Interviewer: A phenylalanine on a loop of the target has a cluster of binder side chains gathered around it. That target is a Roadblock/LAMTOR2 domain-containing protein from Methanomicrobiales.

Target sequence: MLKQILNKFLILHDVQAAIVIQENGEIIQSMKSGIMIKEELQEVIATIMLDSKKTAAQFGNASLSMVFVEFSDHFLILGPVMEEFYLVVIAKNTANIGQITYEMKKNQDAIVSLL

Starting minibinder: MRRSEELEQIAEQFLGPDSKVLVPPSRRRIDGKVVEVDLYIVPDDVPDDAVPDNEAVRRHMERIFDAIFESGLYRL

In silico complex, binder last:
């Protein structure tokens, strides 16, 4: 089940949320720990992924692999899992980015199989 | 180690030495405070001879930053 896969992210140190979201802004599944996700988050995530995809395309029509957005106290790691579907992980700045990105890559095929 | 260097190392480890990391920090003043957002876009399979349209890249990044600052995502 998709929840079981997303839970693999929440057990990582300082990970606050893991979200599978469709390009149109529809959240397919989210798992959270101690944070509130505002409704406006869906729209801004869609913009980040869409315009990042267009940015990557400027480099010889490259596809998008990942996007990292860092703020003063937290960050987002975002990646396409298949066409029109994205995986988003939200974590405190003290989280292990390498561990998170490894789990995102490791679990990509499993997530795709459930979509 | 700086965060940007850490992210570049992670990109190289998982995406290979030919991957590119785009690192365009943006800073805005909101209510008298400087708010900084670091955006790293990692493409895959970039051709060696790729020549980007830099104006298009800037416009897409500006749309992302505008959306982030309008939504208040930096205050999550």
């Amino acid at each position: 089940m998709l929840k079981q896969i997303l839970n693999k992210f929440l057990i990582l140190h300082d990970v606050q949320a893991a979200i599978v979201i469709q390009e149109n802004g529809e959240i397919i599944q989210s798992m959270k720990s101690g944070i509130m996700i505002k409704e406006e988050l869906q729209e801004v995530i869609a913009t980040i992924m869409l315009d990042s995809k267009k940015t990557a395309a400027q480099f010889g029509n490259a596809s998008l692999s990942m996007v990292f957005v860092e703020f003063s106290d937290h960050f987002l790691i975002l990646g396409p899992v298949m066409e029109e579907f994205y995986l988003v992980v939200i974590a405190k700045n003290t989280a292990n980015i390498g561990q998170i990105t490894y789990e995102m890559k490791k679990n990509q095929d499993a997530i795709v199989s459930l979509l | 180690m700086r965060r940007s260097e850490e992210l570049e190392q992670i990109a190289e480890q998982f995406l290979g030495p030919d991957s590119k990391v785009l690192v365009p920090p943006s800073r805005r003043r909101i209510d008298g405070k400087v708010v900084e957002v670091d955006l790293y876009i990692v493409p895959d399979d970039v051709p060696d001879d790729a020549v980007p349209d830099n104006e298009a890249v800037r416009r897409h990044m500006e749309r992302i930053f505008d959306a982030i600052f309008e939504s208040g995502l930096y205050r999550l």

How do they meet?

Designer: That phenylalanine is the target's F59. The binder pairs a strand with the target's sheet and lays its helices against the target's helices. Every structure and outcome here is computed, a plausible estimate with no measurement behind it.

Interviewer: The first trial on the starting design, our current lead, is R3->M, in the binder's first helix.

Designer: R3 touches the target's I97, forms a salt bridge with E70 and hydrogen-bonds to N93's backbone. The replacement scores level with the lead. Methionine keeps only the packing, so those polar bonds seem dispensable.

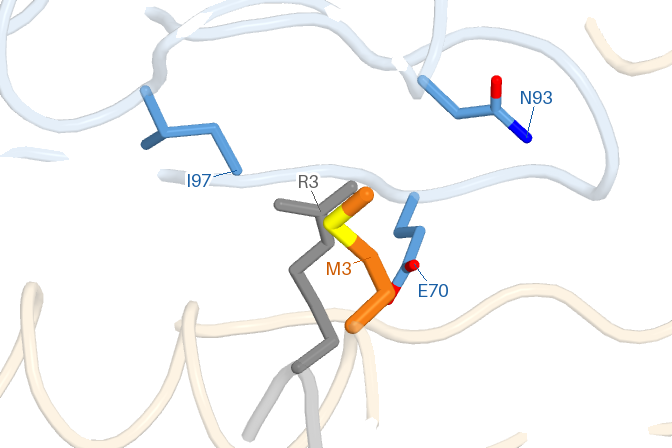
R3->M beside target E70, N93 and I97, with the old side chain gray, the new one orange and target residues blue. In every panel, a dashed line is a polar contact in that particular model; only those that persist from model to model count as bonds in the text.

Interviewer: And L15->M, in the same helix?

Designer: L15 rests against the target's S65. Predicted binding holds steady. Methionine, similarly greasy, makes the same contact.

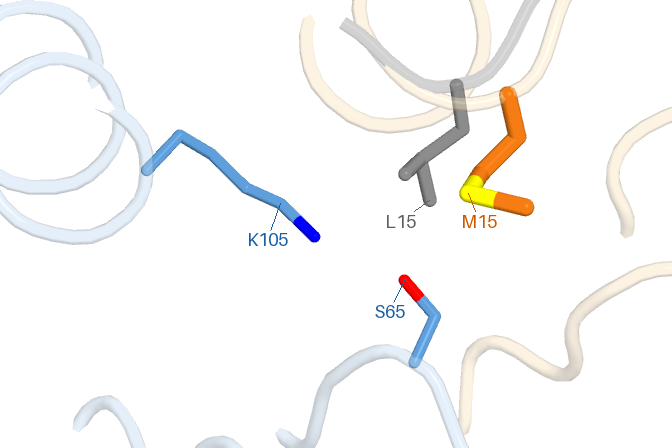
L15->M near target S65 and K105.

Interviewer: What about I64->Y, in the second helix?

Designer: I64 nestles against the target's I48, D51 and S52. This is a large predicted loss. Tyrosine adds hydrogen bonds to S52 and I48's backbone, but the binder's P52 leaves target Q58, and its V57 leaves T55 and F59. The ring probably wedges the helices apart.

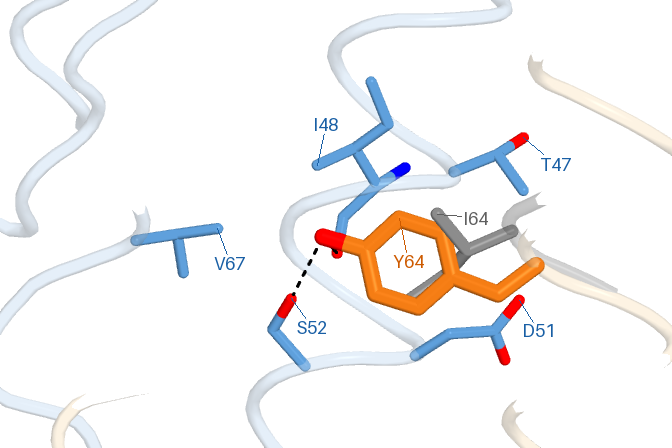
I64->Y among target I48, D51 and S52.

Interviewer: L73->A, in the final loop?

Designer: L73 touches the target's L41, V44 and F71, and its backbone bonds to H74. The prediction hardly moves. Alanine retains only V44, suggesting that this edge contributes little.

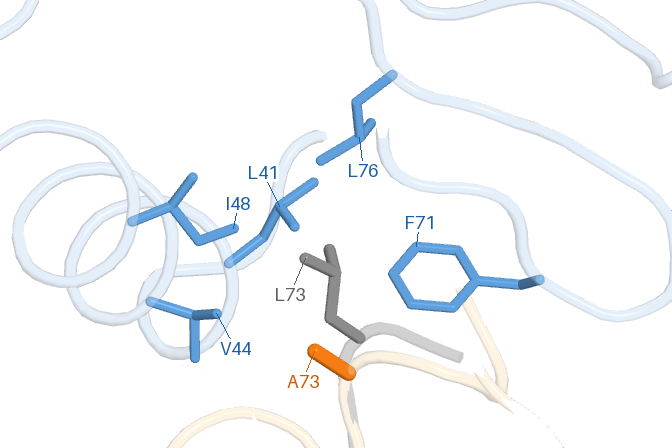
L73->A near target L41, V44 and F71.

Interviewer: Y40->N, on the strand?

Designer: Y40 pairs its backbone with the target's F68 and leans against it. The two designs score alike. Asparagine preserves both interactions, so the backbone may matter more than the ring.

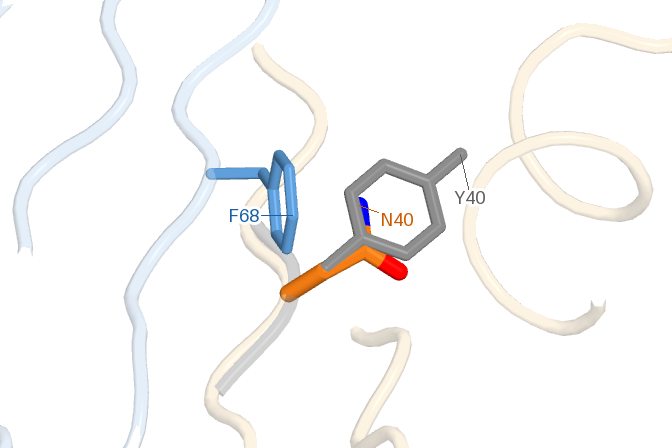
Y40->N beside target F68.

Interviewer: Further along the strand, P43->F?

Designer: P43 touches the target's A56. There is no predicted gain or loss. Phenylalanine also reaches T55, F59 and A62, but the binder's V46 and V57 lose F59, so it may simply trade contacts.

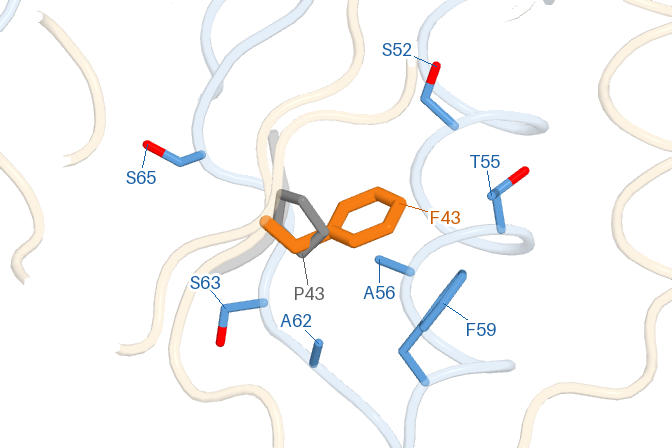
P43->F near target T55, A56, F59 and A62.

Interviewer: Q9->A, in the first helix?

Designer: Q9 has no lasting contact with the target. The variant ties with the lead in the prediction. Alanine makes none either, which probably explains the tie.

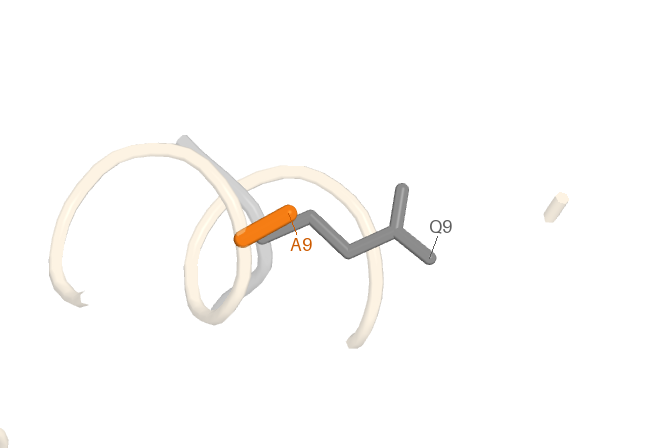
Q9->A, with no target residue close enough to draw.

Interviewer: How does R3->Y fare?

Designer: It replaces the arginine that meets the target's E70, N93 and I97. Predicted binding is about the same. Tyrosine adds packing on F75 and N93 and bonds to the backbones of N93 and T94, but lacks the salt bridge. The position seems permissive.

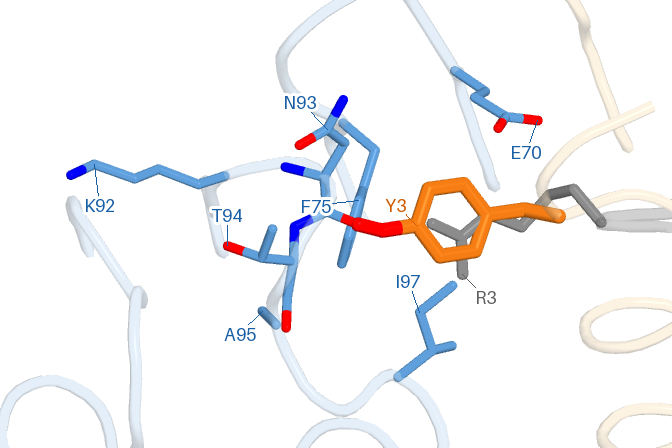
R3->Y near target E70, F75, N93, T94 and I97.

Interviewer: D38->N, on the strand?

Designer: D38 pairs its backbone with the target's E70, bringing negative charges close together. The replacement comes out even in the prediction. Asparagine removes that repulsion and adds a hydrogen bond to E70, so the like charges apparently cost little.

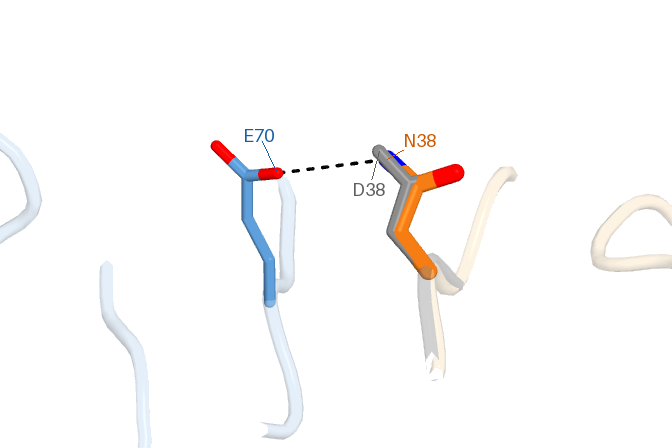
D38->N beside target E70.

Interviewer: A56->F with I64->L, both in the second helix?

Designer: A56 touches the target's Q58, while I64 meets I48, D51 and S52. The pair makes a poorer predicted binder. Phenylalanine adds K54, and leucine exchanges S52 for T47. The binder's H60 also loses its hydrogen bond to target D51, and its V57 loses F59. The helix may sit less snugly, though either replacement could be responsible.

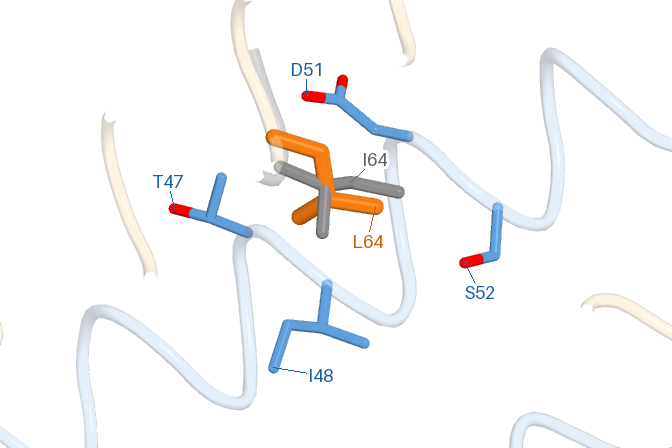
I64->L near target T47, I48, D51 and S52.

Interviewer: I10->T with F14->L, in the first helix?

Designer: I10 touches the target's I97, G98 and T101, and F14 touches Y102. Together they leave predicted binding essentially unchanged. Threonine keeps only T101, while leucine shifts to M66 and T101. This patch seems to tolerate smaller side chains.

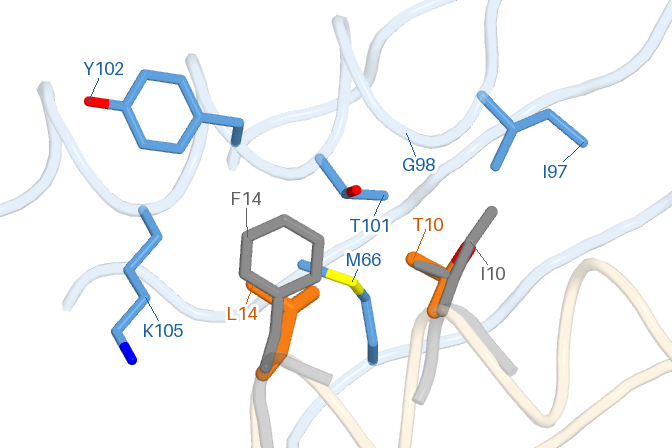
I10->T and F14->L near target M66, I97, T101 and Y102.

Interviewer: E8->R in the first helix, with H60->S in the second?

Designer: E8 has no stable target contact, while H60 hydrogen-bonds to the target's D51 and touches K54. This design scores on a par with the lead. Arginine finds no partner, and serine keeps the D51 bond, so a small polar group may suffice.

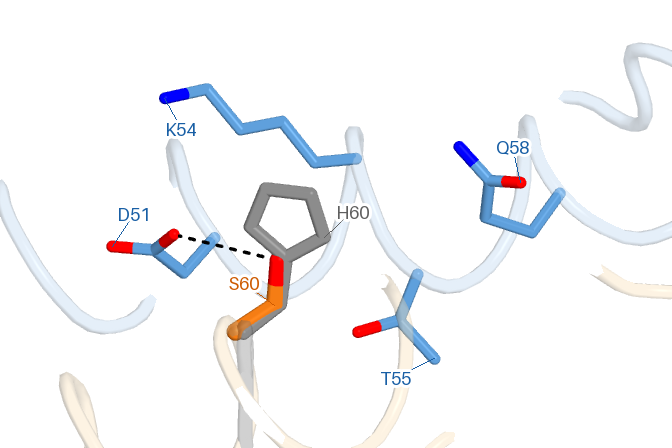
H60->S near target D51 and K54.

Interviewer: E36->P in a loop, with D44->E on the strand?

Designer: E36 only grazes the target's E70 and F71, and D44 pairs its backbone with S63. The pair comes out ahead in the prediction and becomes the current lead. Proline still only brushes the target, while glutamate keeps the pairing and lies against S63 and S65. A stiffer loop or the longer side chain could help, but their effects cannot be separated.

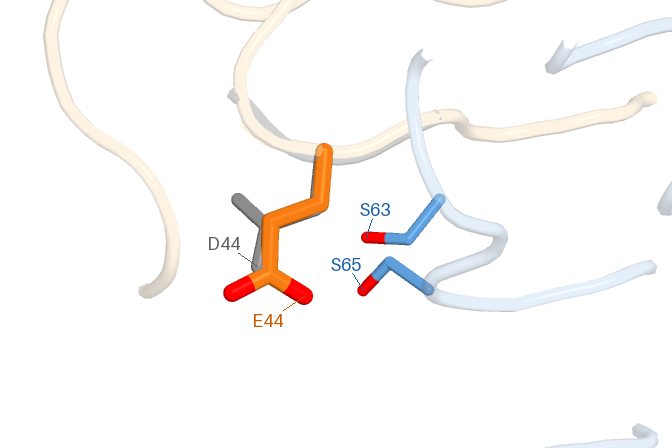
D44->E beside target S63 and S65.

Interviewer: On that lead, I10->L with H60->R?

Designer: I10 meets the target's I97, G98 and T101, and H60 meets D51 and K54. The combination is predicted to diminish binding, so the lead stays. Leucine loses T101. Arginine forms a salt bridge with D51 but brings positive charge near K54. Either the lost packing or the repulsion might account for it.

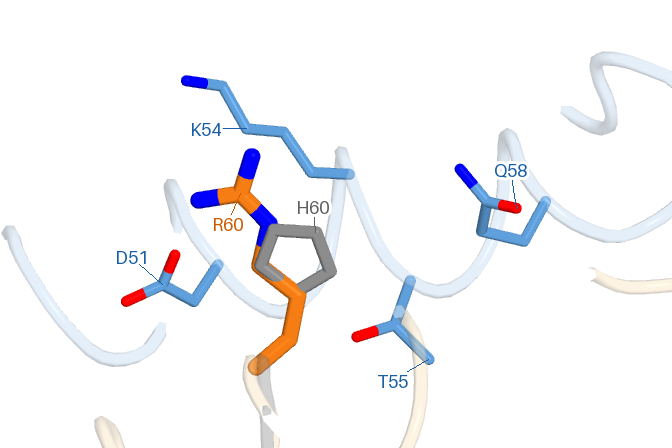
H60->R near target D51 and K54.

Interviewer: And H60->Q alone?

Designer: The histidine, again, bonds to the target's D51 and touches K54. The replacement is neutral in the prediction. Glutamine keeps K54 and hydrogen-bonds to T55 instead, so the D51 bond appears replaceable.

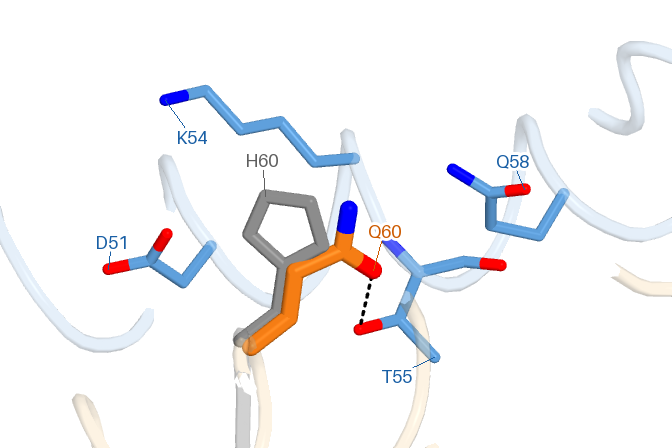
H60->Q near target D51, K54 and T55.

Interviewer: V37->Y, just before the strand?

Designer: V37 rests on the target's F71. This is a predicted gain, and the variant becomes the current lead. Tyrosine touches the same residue, perhaps covering its ring more fully. Elsewhere, the binder's E44 gains a salt bridge with target K105 and its L73 leaves F71, so the benefit may not be purely local.

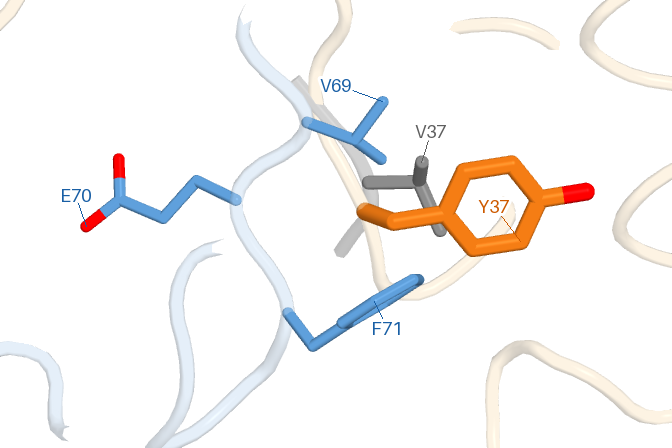
V37->Y near target V69, E70 and F71.

Interviewer: What happens with I64->H?

Designer: I64 still sits against the target's I48, D51 and S52. The variant scores far below the current lead. Histidine keeps those neighbors and hydrogen-bonds to S52, but the binder's E44 loses its bonds to target S65 and K105. As with tyrosine, a ring with a polar group seems to fit this tight spot badly.

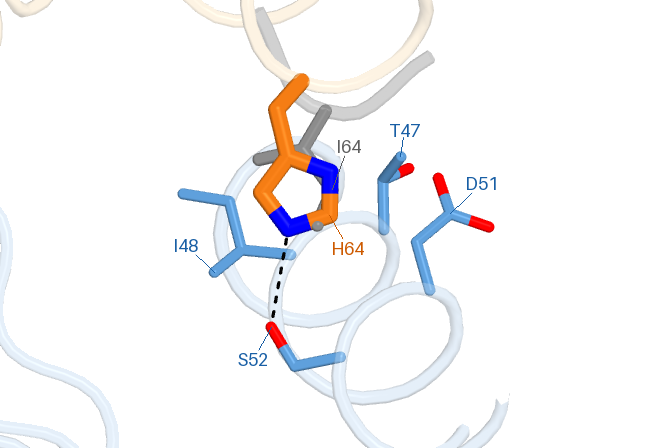
I64->H among target I48, D51 and S52.

Interviewer: Which design is best overall?

Designer: The one carrying E36->P, V37->Y and D44->E, a far better predicted binder than the start, with a confidently modelled interface.

Final sequence: MRRSEELEQIAEQFLGPDSKVLVPPSRRRIDGKVVPYDLYIVPEDVPDDAVPDNEAVRRHMERIFDAIFESGLYRL

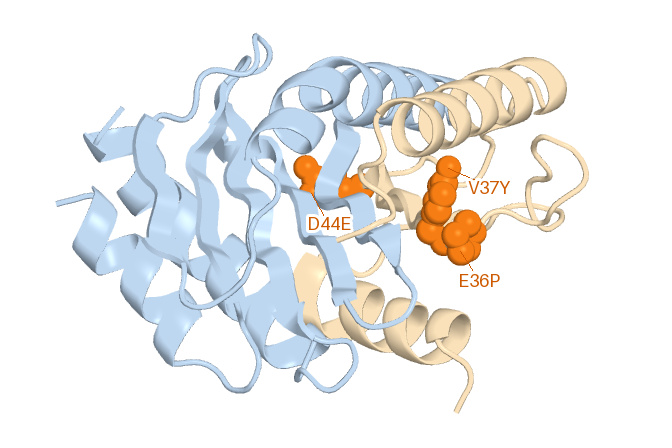
The final complex, with the target pale blue, the binder pale orange and side chains that differ from the start as orange spheres.

Interviewer: So what does this target want from a binder?

Designer: The predictions favor a strand whose positions 38, 40, 42 and 44 pair with the target's backbone between S63 and E70, alongside nonpolar residues around target F59. They favor isoleucine at binder position 64, against target I48 and S52, and tyrosine at 37, against target F71. Proline at binder position 36 and glutamate at 44 are favored as a pair. Binder position 60 accepts histidine, glutamine or serine, while 3, 9, 15, 40, 43 and 73 tolerate the replacements tried.

The predictions argue most strongly against tyrosine or histidine at binder position 64, despite the added hydrogen bonds. They also disfavor A56->F with I64->L, and I10->L with H60->R. Extra contacts deserve caution when they unseat the packing around them.